Interviewer: The surface this binder covers combines a helix end, an exposed tryptophan and a long, acidic stretch dotted with hydrophobic side chains. It belongs to a rubrerythrin diiron-binding domain-containing protein from Pseudomonadota.

The target sequence is: MSTRLDLSKLTLMDALDLAAVIELEACKRYKQFVEQFGTRGSGDAGAVFQSMVVNENKHCEQLAERRIALFGDKPPRVGLNDIFDVEAPEFGATRWGMSPLRAYRLALSSERKAFAFYDQALPHLTEPDVKALFEELRDEEAEHVAMLEAIIAKLPPSAAIDLEDEDTYPNQPVRDSMEG

The starting 72-residue minibinder is: SEALRERARRIIRRLRERAKGQATPEELRDVLEHAIRVMFKLGPERFLSPAARAELTRNLREELEAYIAELQ

Co-folded model of the target and the binder:
């Protein structure tokens, strides 16, 4: 994560809540990739992203368990804007022509950022159970980084075919819900 | 219609440019069939009528097979 967030001053509750935001956003992104690529068997990009959805849901459950045990239902003080640049061009948008290579690279970037958050937060955590959870999550993110790097290295040339089109579609205007 | 035929030609032209002669016919067909599923689900083409979707799909497949024939 960037130097803009001073992790040395993060309360235990805020650390858990930021971690939950990170894992939830990753889960949403991987669900979008599953929807885009589907599942067609072993080695399919959709199958990879589906397994990541399952894993990110598990992480969300683990974080919520610790959060509830320590802080109950106290409202969060932190959110999406505290950890992500929601105005970055790549944030949130689904692109139908995106290649498997581009999707894997976006996933790799996301997993690296999650690793950096956990790794940078760890020295400032004092509660042993939360510290142990963050160590586990950091190590799992490192495993995901290695897995994604290995997948990318073995992709066939066809996996880089990106059909994203910047041209206006004839006879299909953009609807106003995206203009608002 | 002429617009849907021209759209199919533009999509296949882009596929040809991005493949750079490095994909097999089977890989090209897989890429197109995946794109068809996704464009009617997530893209601007999702607003097309069922008849227009069927026409665009047929045009896309015809254009791709014509390209594949050129490779041989």
């Amino acid at each position: 994560m960037s130097t803009r967030l001073d992790l040395s001053k993060l309360t235990l509750m805020d650390a858990l809540d930021l971690a939950a935001v990170i894992e939830l956003e990753a889960c949403k992104r991987y669900k979008q990739f599953v929807e885009q690529f589907g599942t067609r068997g072993s080695g399919d990009a959709g199958a990879v992203f589906q397994s990541m959805v399952v894993n990110e849901n598990k992480h969300c459950e683990q974080l919520a368990e610790r959060r509830i045990a320590l802080f109950g239902d106290k409202p969060p003080r932190v959110g999406l804007n505290d950890i992500f640049d929601v105005e970055a061009p790549e944030f949130g948008a689904t692109r139908w022509g995106m290649s498997p290579l581009r999707a894997y690279r976006l996933a790799l970037s996301s997993e690296r950022k999650a690793f950096a958050f956990y790794d940078q937060a760890l020295p400032h955590l004092t509660e042993p159970d939360v510290k142990a959870l963050f160590e586990e999550l950091r190590d799992e993110e490192a495993e995901h980084v290695a897995m994604l790097e290995a997948i990318i290295a073995k992709l066939p040339p066809s996996a880089a075919i990106d059909l994203e089109d910047e041209d206006t579609y004839p006879n299909q205007p953009v609807r106003d819900s995206m203009e608002g | 219609s002429e617009a849907l035929r021209e759209r199919a030609r533009r999509i296949i032209r882009r596929l040809r440019e991005r493949a750079k002669g490095q994909a097999t016919p089977e890989e090209l067909r897989d890429v197109l069939e995946h794109a068809i599923r996704v464009m009617f689900k997530l893209g601007p083409e999702r607003f097309l009528s069922p008849a227009a979707r069927a026409e665009l799909t047929r045009n896309l497949r015809e254009e791709l097979e014509a390209y594949i024939a050129e490779l041989q």

How do they meet?

Designer: The binder's first helix lies along target I161 to D165, while its second covers target E35 to F37 and W96. All structures and binding effects here come from computation, not measurement.

Interviewer: How does R7->Q/V38->M look for binding?

Designer: Promising: predicted binding improves, making this the running best. Binder position 7 gives up a marginal contact with target T168. In the second helix, M38 rests against target Q36 and W96 as valine does, and the pose shifts. The longer, flexible methionine may fit better, though either change could be responsible.

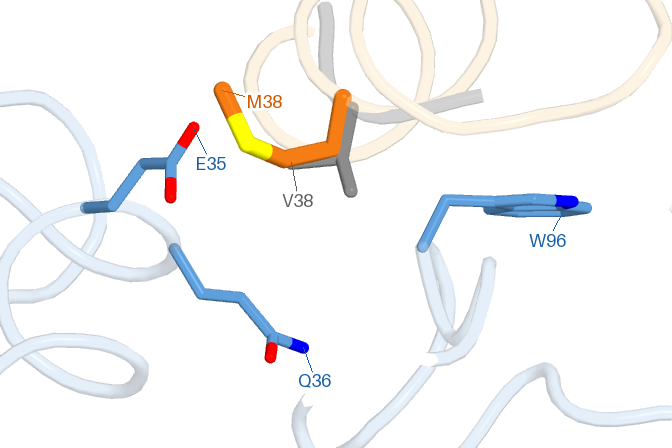
V38->M beside target E35, Q36 and W96, with the old side chain gray, the new one orange and target residues blue. Each close-up shows one of several predicted models, with close polar atoms joined by dashes; some don't hold up in repeat predictions, and the text doesn't count them.

Interviewer: Does E27->L/H34->N leave the target bound more firmly than the running best does?

Designer: No, less firmly, by the prediction. Binder L27 still meets target S158, but N34 loses histidine's hydrogen bonds to the target's Q36 backbone and S42, along with its packing against target F37. Asparagine may be too small to replace the ring.

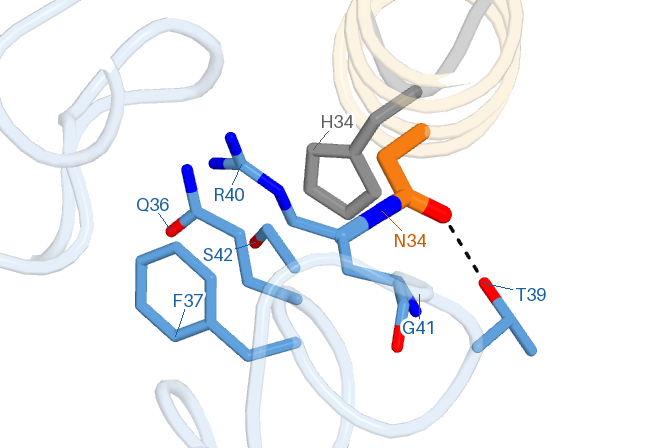
H34->N with target Q36, F37, T39 and S42.

Interviewer: Consider R14->E/R18->V/H34->R. Does it raise, lower or preserve binding?

Designer: It lowers predicted binding sharply. No reliable pose emerges. All three original residues hydrogen-bond to the target backbone, so several anchors are probably disturbed together.

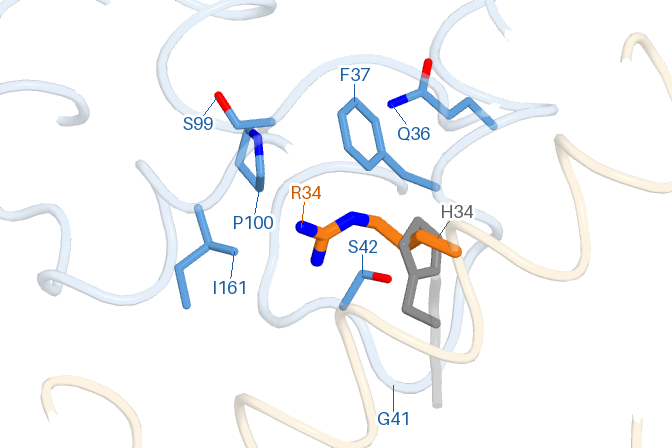
H34->R near target Q36, F37, G41 and S42.

Interviewer: Does the I11->Y/R14->E mutant enhance binding?

Designer: No, expected binding falls steeply, and the binder cannot be placed with confidence. Binder I11 only grazes target L163, whereas R14 lies against target L163 and E164. Glutamate may be repelled by this acidic stretch, and the bulky tyrosine could also interfere.

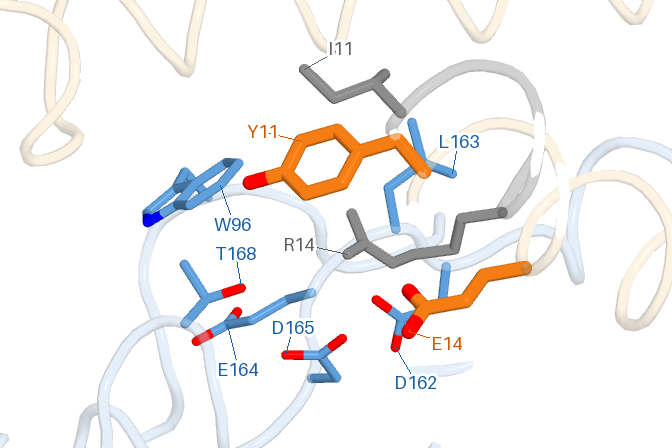
I11->Y/R14->E with target L163, E164 and D165.

Interviewer: How does L15->F/A19->F/H34->G look?

Designer: Poor; modelled binding deteriorates. Both phenylalanines reach target L163 in a shifted pose, but binder G34 merely brushes target Q36, and binder R18 leaves target I161. The added hydrophobic bulk apparently fails to make up for what is lost.

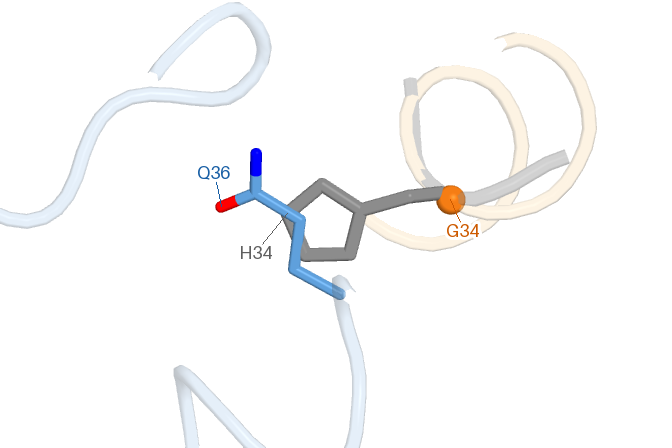
H34->G near target Q36, with the old binder laid onto the new pose.

Interviewer: I'm curious whether I11->V/R18->Q/L42->K holds the target more firmly.

Designer: Yes, far more firmly in the prediction, and it becomes the running best. Binder K42 keeps leucine's contact with target W96 and adds hydrogen bonds to target Q36 and T94. Lysine plausibly suits this spot because its carbon chain can lie on the ring while its amine reaches polar neighbours. Binder Q18 retains the bond to the target's D162 backbone, V11 stays peripheral, and binder P44 and E45 pick up target Y169. No single change can claim the gain.

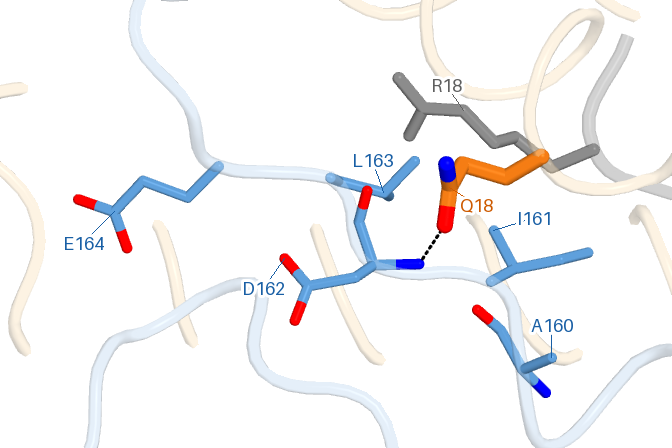
R18->Q with target I161, D162 and L163.

Interviewer: Take L15->E/V31->I. Does binding rise, fall or hold?

Designer: It is predicted to fall a long way, with no trustworthy pose. Binder L15 and V31 cover target L163 and I161, respectively. Burying a charge against leucine is the likelier problem, although isoleucine might crowd its site.

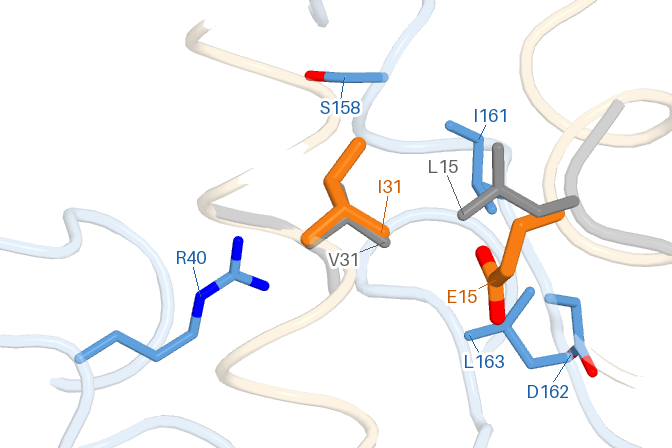
L15->E/V31->I laid onto the earlier pose, near target I161 and L163.

Interviewer: Does R10->K/R14->L/K42->R enhance binding?

Designer: No, it greatly reduces computed binding. Binder L14 still touches target L163 but cannot make arginine's salt bridge to target D165 or its backbone hydrogen bond. Binder R42 pairs with target E35, abandoning Q36, T94 and W96, and binder position 10 loses its faint contacts. The new salt bridge seems a poor trade.

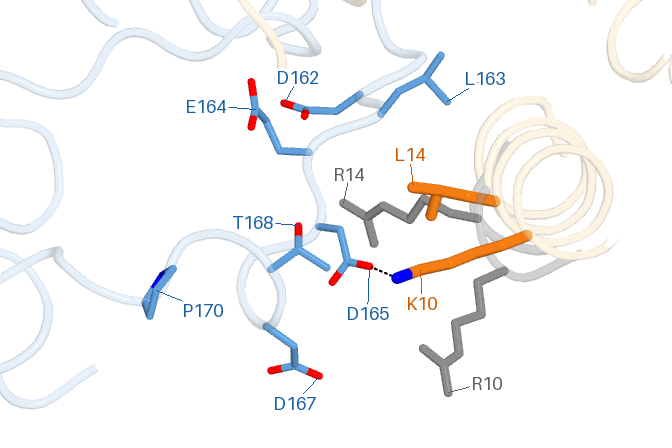
R10->K/R14->L with target L163, D165 and D167.

Interviewer: What is the outlook for Q18->R/K41->I?

Designer: Very poor; predicted binding deteriorates badly. Binder R18 keeps glutamine's contacts and even adds a bond to the target's E164 backbone. However, binder I41 loses lysine's salt bridge to target E35, and contacts with target Y169 disappear. That suggests the lysine matters, without clearing the arginine.

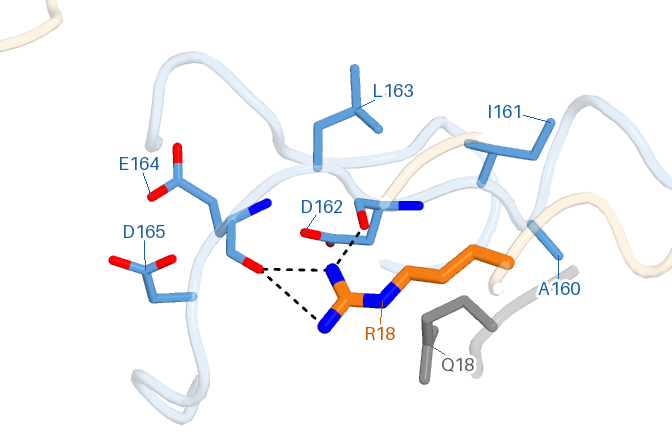
Q18->R beside target I161, D162 and E164.

Interviewer: Would Q18->N/E27->T/M39->F bind more firmly than the running best?

Designer: No, it is expected to bind far less firmly, and its placement is uncertain. The shorter binder N18 may miss the target's D162 backbone, T27 may miss target S158, and a rigid F39 may fit target W96 less well than methionine.

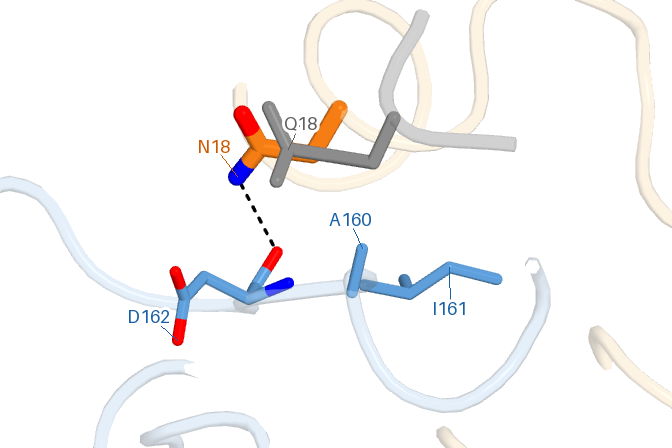
Q18->N with target A160, I161 and D162.

Interviewer: Consider R10->L/A19->K/D30->N. Which way does binding go?

Designer: Far down, in the prediction, leaving no dependable pose. Binder R10 and D30 only skim the target, but A19 sits against target I161, where a long, charged lysine may be hard to accommodate.

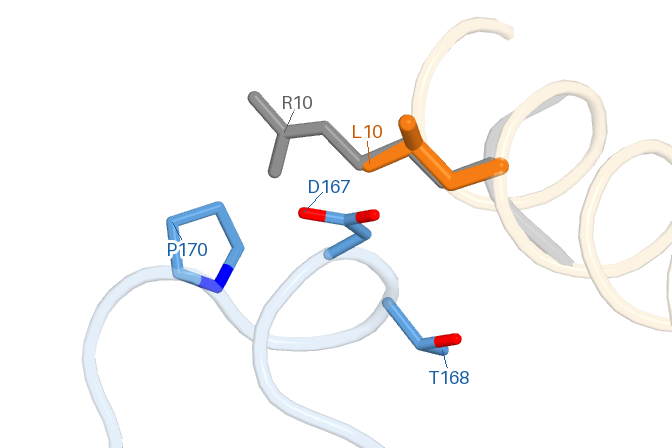
R10->L laid onto the earlier pose, near target D167, T168 and P170.

Interviewer: Does the Q7->Y/L28->F/M39->F mutant strengthen binding?

Designer: No, modelled binding is much weaker, with no convincing arrangement. In the running best, binder Q7 meets target Y169, L28 grazes target I161, and M39 rests on target W96. Aromatic rings may be too bulky here, though there are no new contacts to confirm that.

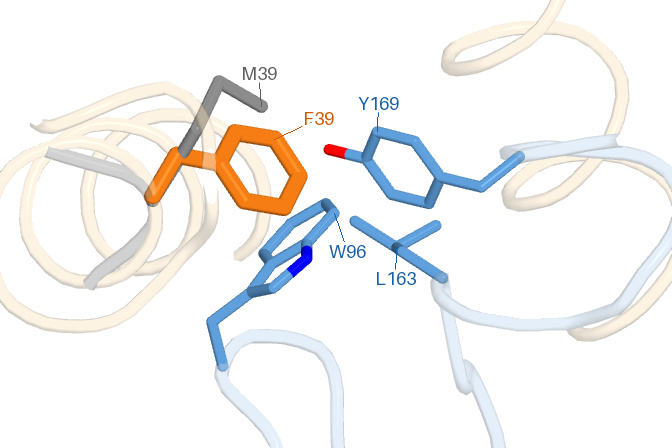
M39->F laid onto the earlier pose, with target W96, L163 and Y169.

Interviewer: How does R14->E/A23->Y look for binding?

Designer: Poor; predicted binding drops heavily, and the pose is unresolved. Glutamate puts a negative charge where binder R14 pairs with target D165, again suggesting repulsion. Tyrosine may also crowd target S158, which the small A23 touches from the binder's loop.

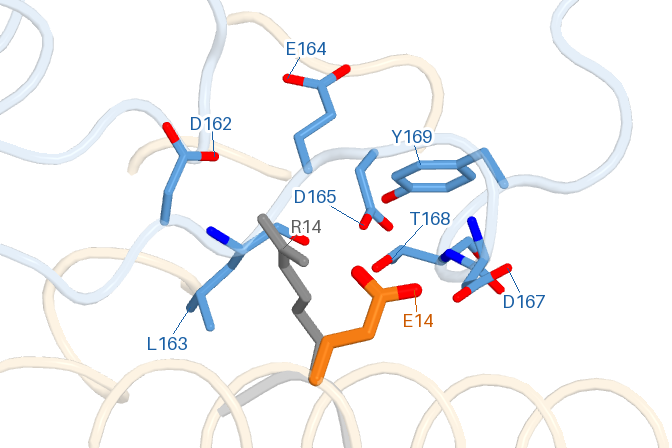
R14->E laid onto the earlier pose, near target D162, L163 and D165.

Interviewer: I wonder whether L4->R/Q7->R/A19->G leaves the target more firmly bound.

Designer: Yes, more firmly, as computed, so it is the new running best. Binder R4 hydrogen-bonds to the target's G180 backbone, where leucine has no lasting contact. Binder R7 trades target Y169 for glancing contacts, and G19 loosens against target I161. Elsewhere, binder A3 gains target E179 and H34 regains target F37, while R14 loses its salt bridge. Extra positive charge may suit the acidic target, but these mixed contacts don't fully explain the gain.

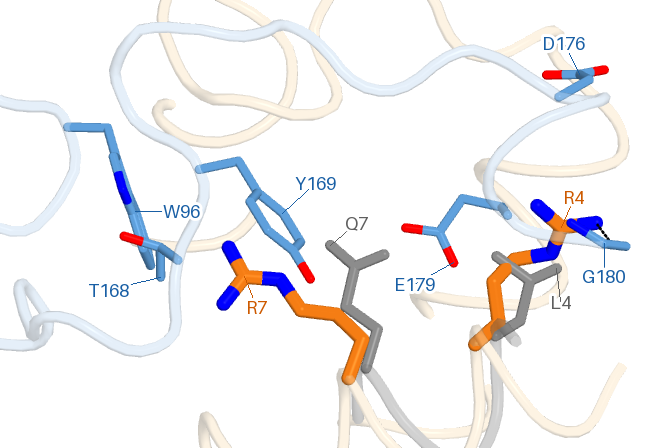
L4->R/Q7->R with target T168, Y169, E179 and G180.

Interviewer: Does R14->M/H34->V raise, lower or preserve binding?

Designer: It lowers expected binding substantially. Binder M14 keeps target L163 but forfeits hydrogen bonds to the target backbone at D162 and E164. Binder V34 loses the bond to target Q36 and the packing on target F37 and R40. Hydrophobic contact alone seems insufficient for this pair.

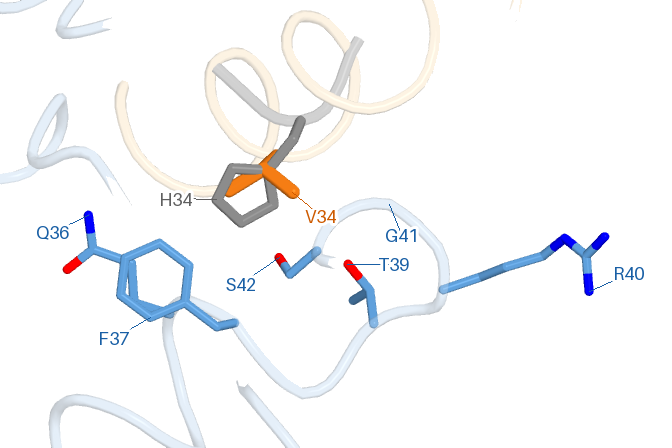
H34->V among target Q36, F37, R40 and S42.

Interviewer: Does L15->K/M38->R/S49->N enhance binding?

Designer: No, predicted binding is greatly reduced, without a credible pose. Charges replace the hydrophobic side chains covering target L163 and W96, which probably costs more than any attraction to nearby acids repays. In the binder's loop, N49 may also disturb serine's hydrogen bonding to target D176.

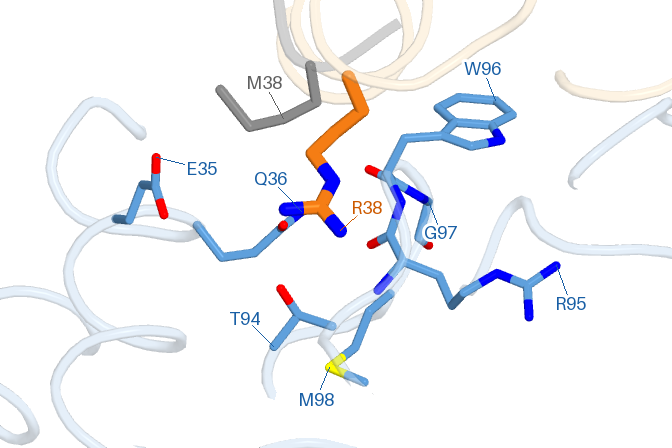
M38->R laid onto the earlier pose, near target E35, Q36 and W96.

Interviewer: Which design comes out best overall?

Designer: The one carrying L4->R/I11->V/R18->Q/A19->G/V38->M/L42->K, with position 7 back at its original arginine. It is predicted to bind far better than the start, with a confidently modelled interface.

Its sequence is: SEARRERARRVIRRLREQGKGQATPEELRDVLEHAIRMMFKKGPERFLSPAARAELTRNLREELEAYIAELQ

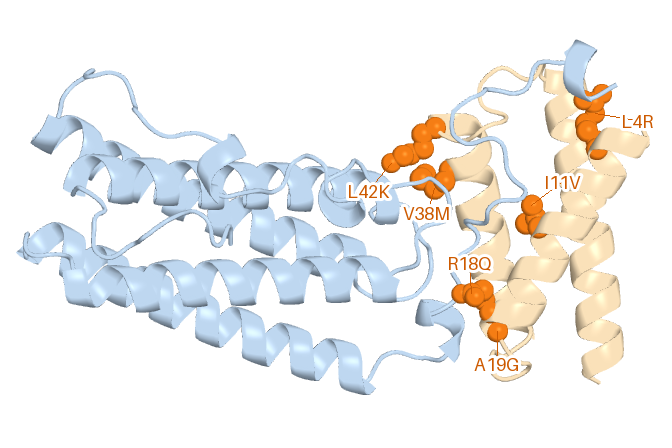
The whole final complex, with the target pale blue, the binder pale orange and side chains that differ from the start as orange spheres.

Interviewer: What does this target want from a binder?

Designer: Every mutant combines changes, so preferences at single positions are inferences. In the binder's first helix, the predictions favor R14 and Q18 hydrogen-bonding to the target backbone around D162, hydrophobic L15 on target L163, a small residue at 19, and perhaps R4 reaching the target's tail.

In the second helix, they favor V31 on target I161, H34 bonding to the target's Q36 backbone, and flexible M38 and M39 on target W96. Binder K41 pairs with target E35, and K42 links target Q36, T94 and W96. The binder's following loop lies along target P173 to D176.

They argue against an acid at binder position 14, charges at the hydrophobic contacts, extra aromatic bulk, and exchanging hydrogen-bonding anchors for purely hydrophobic side chains.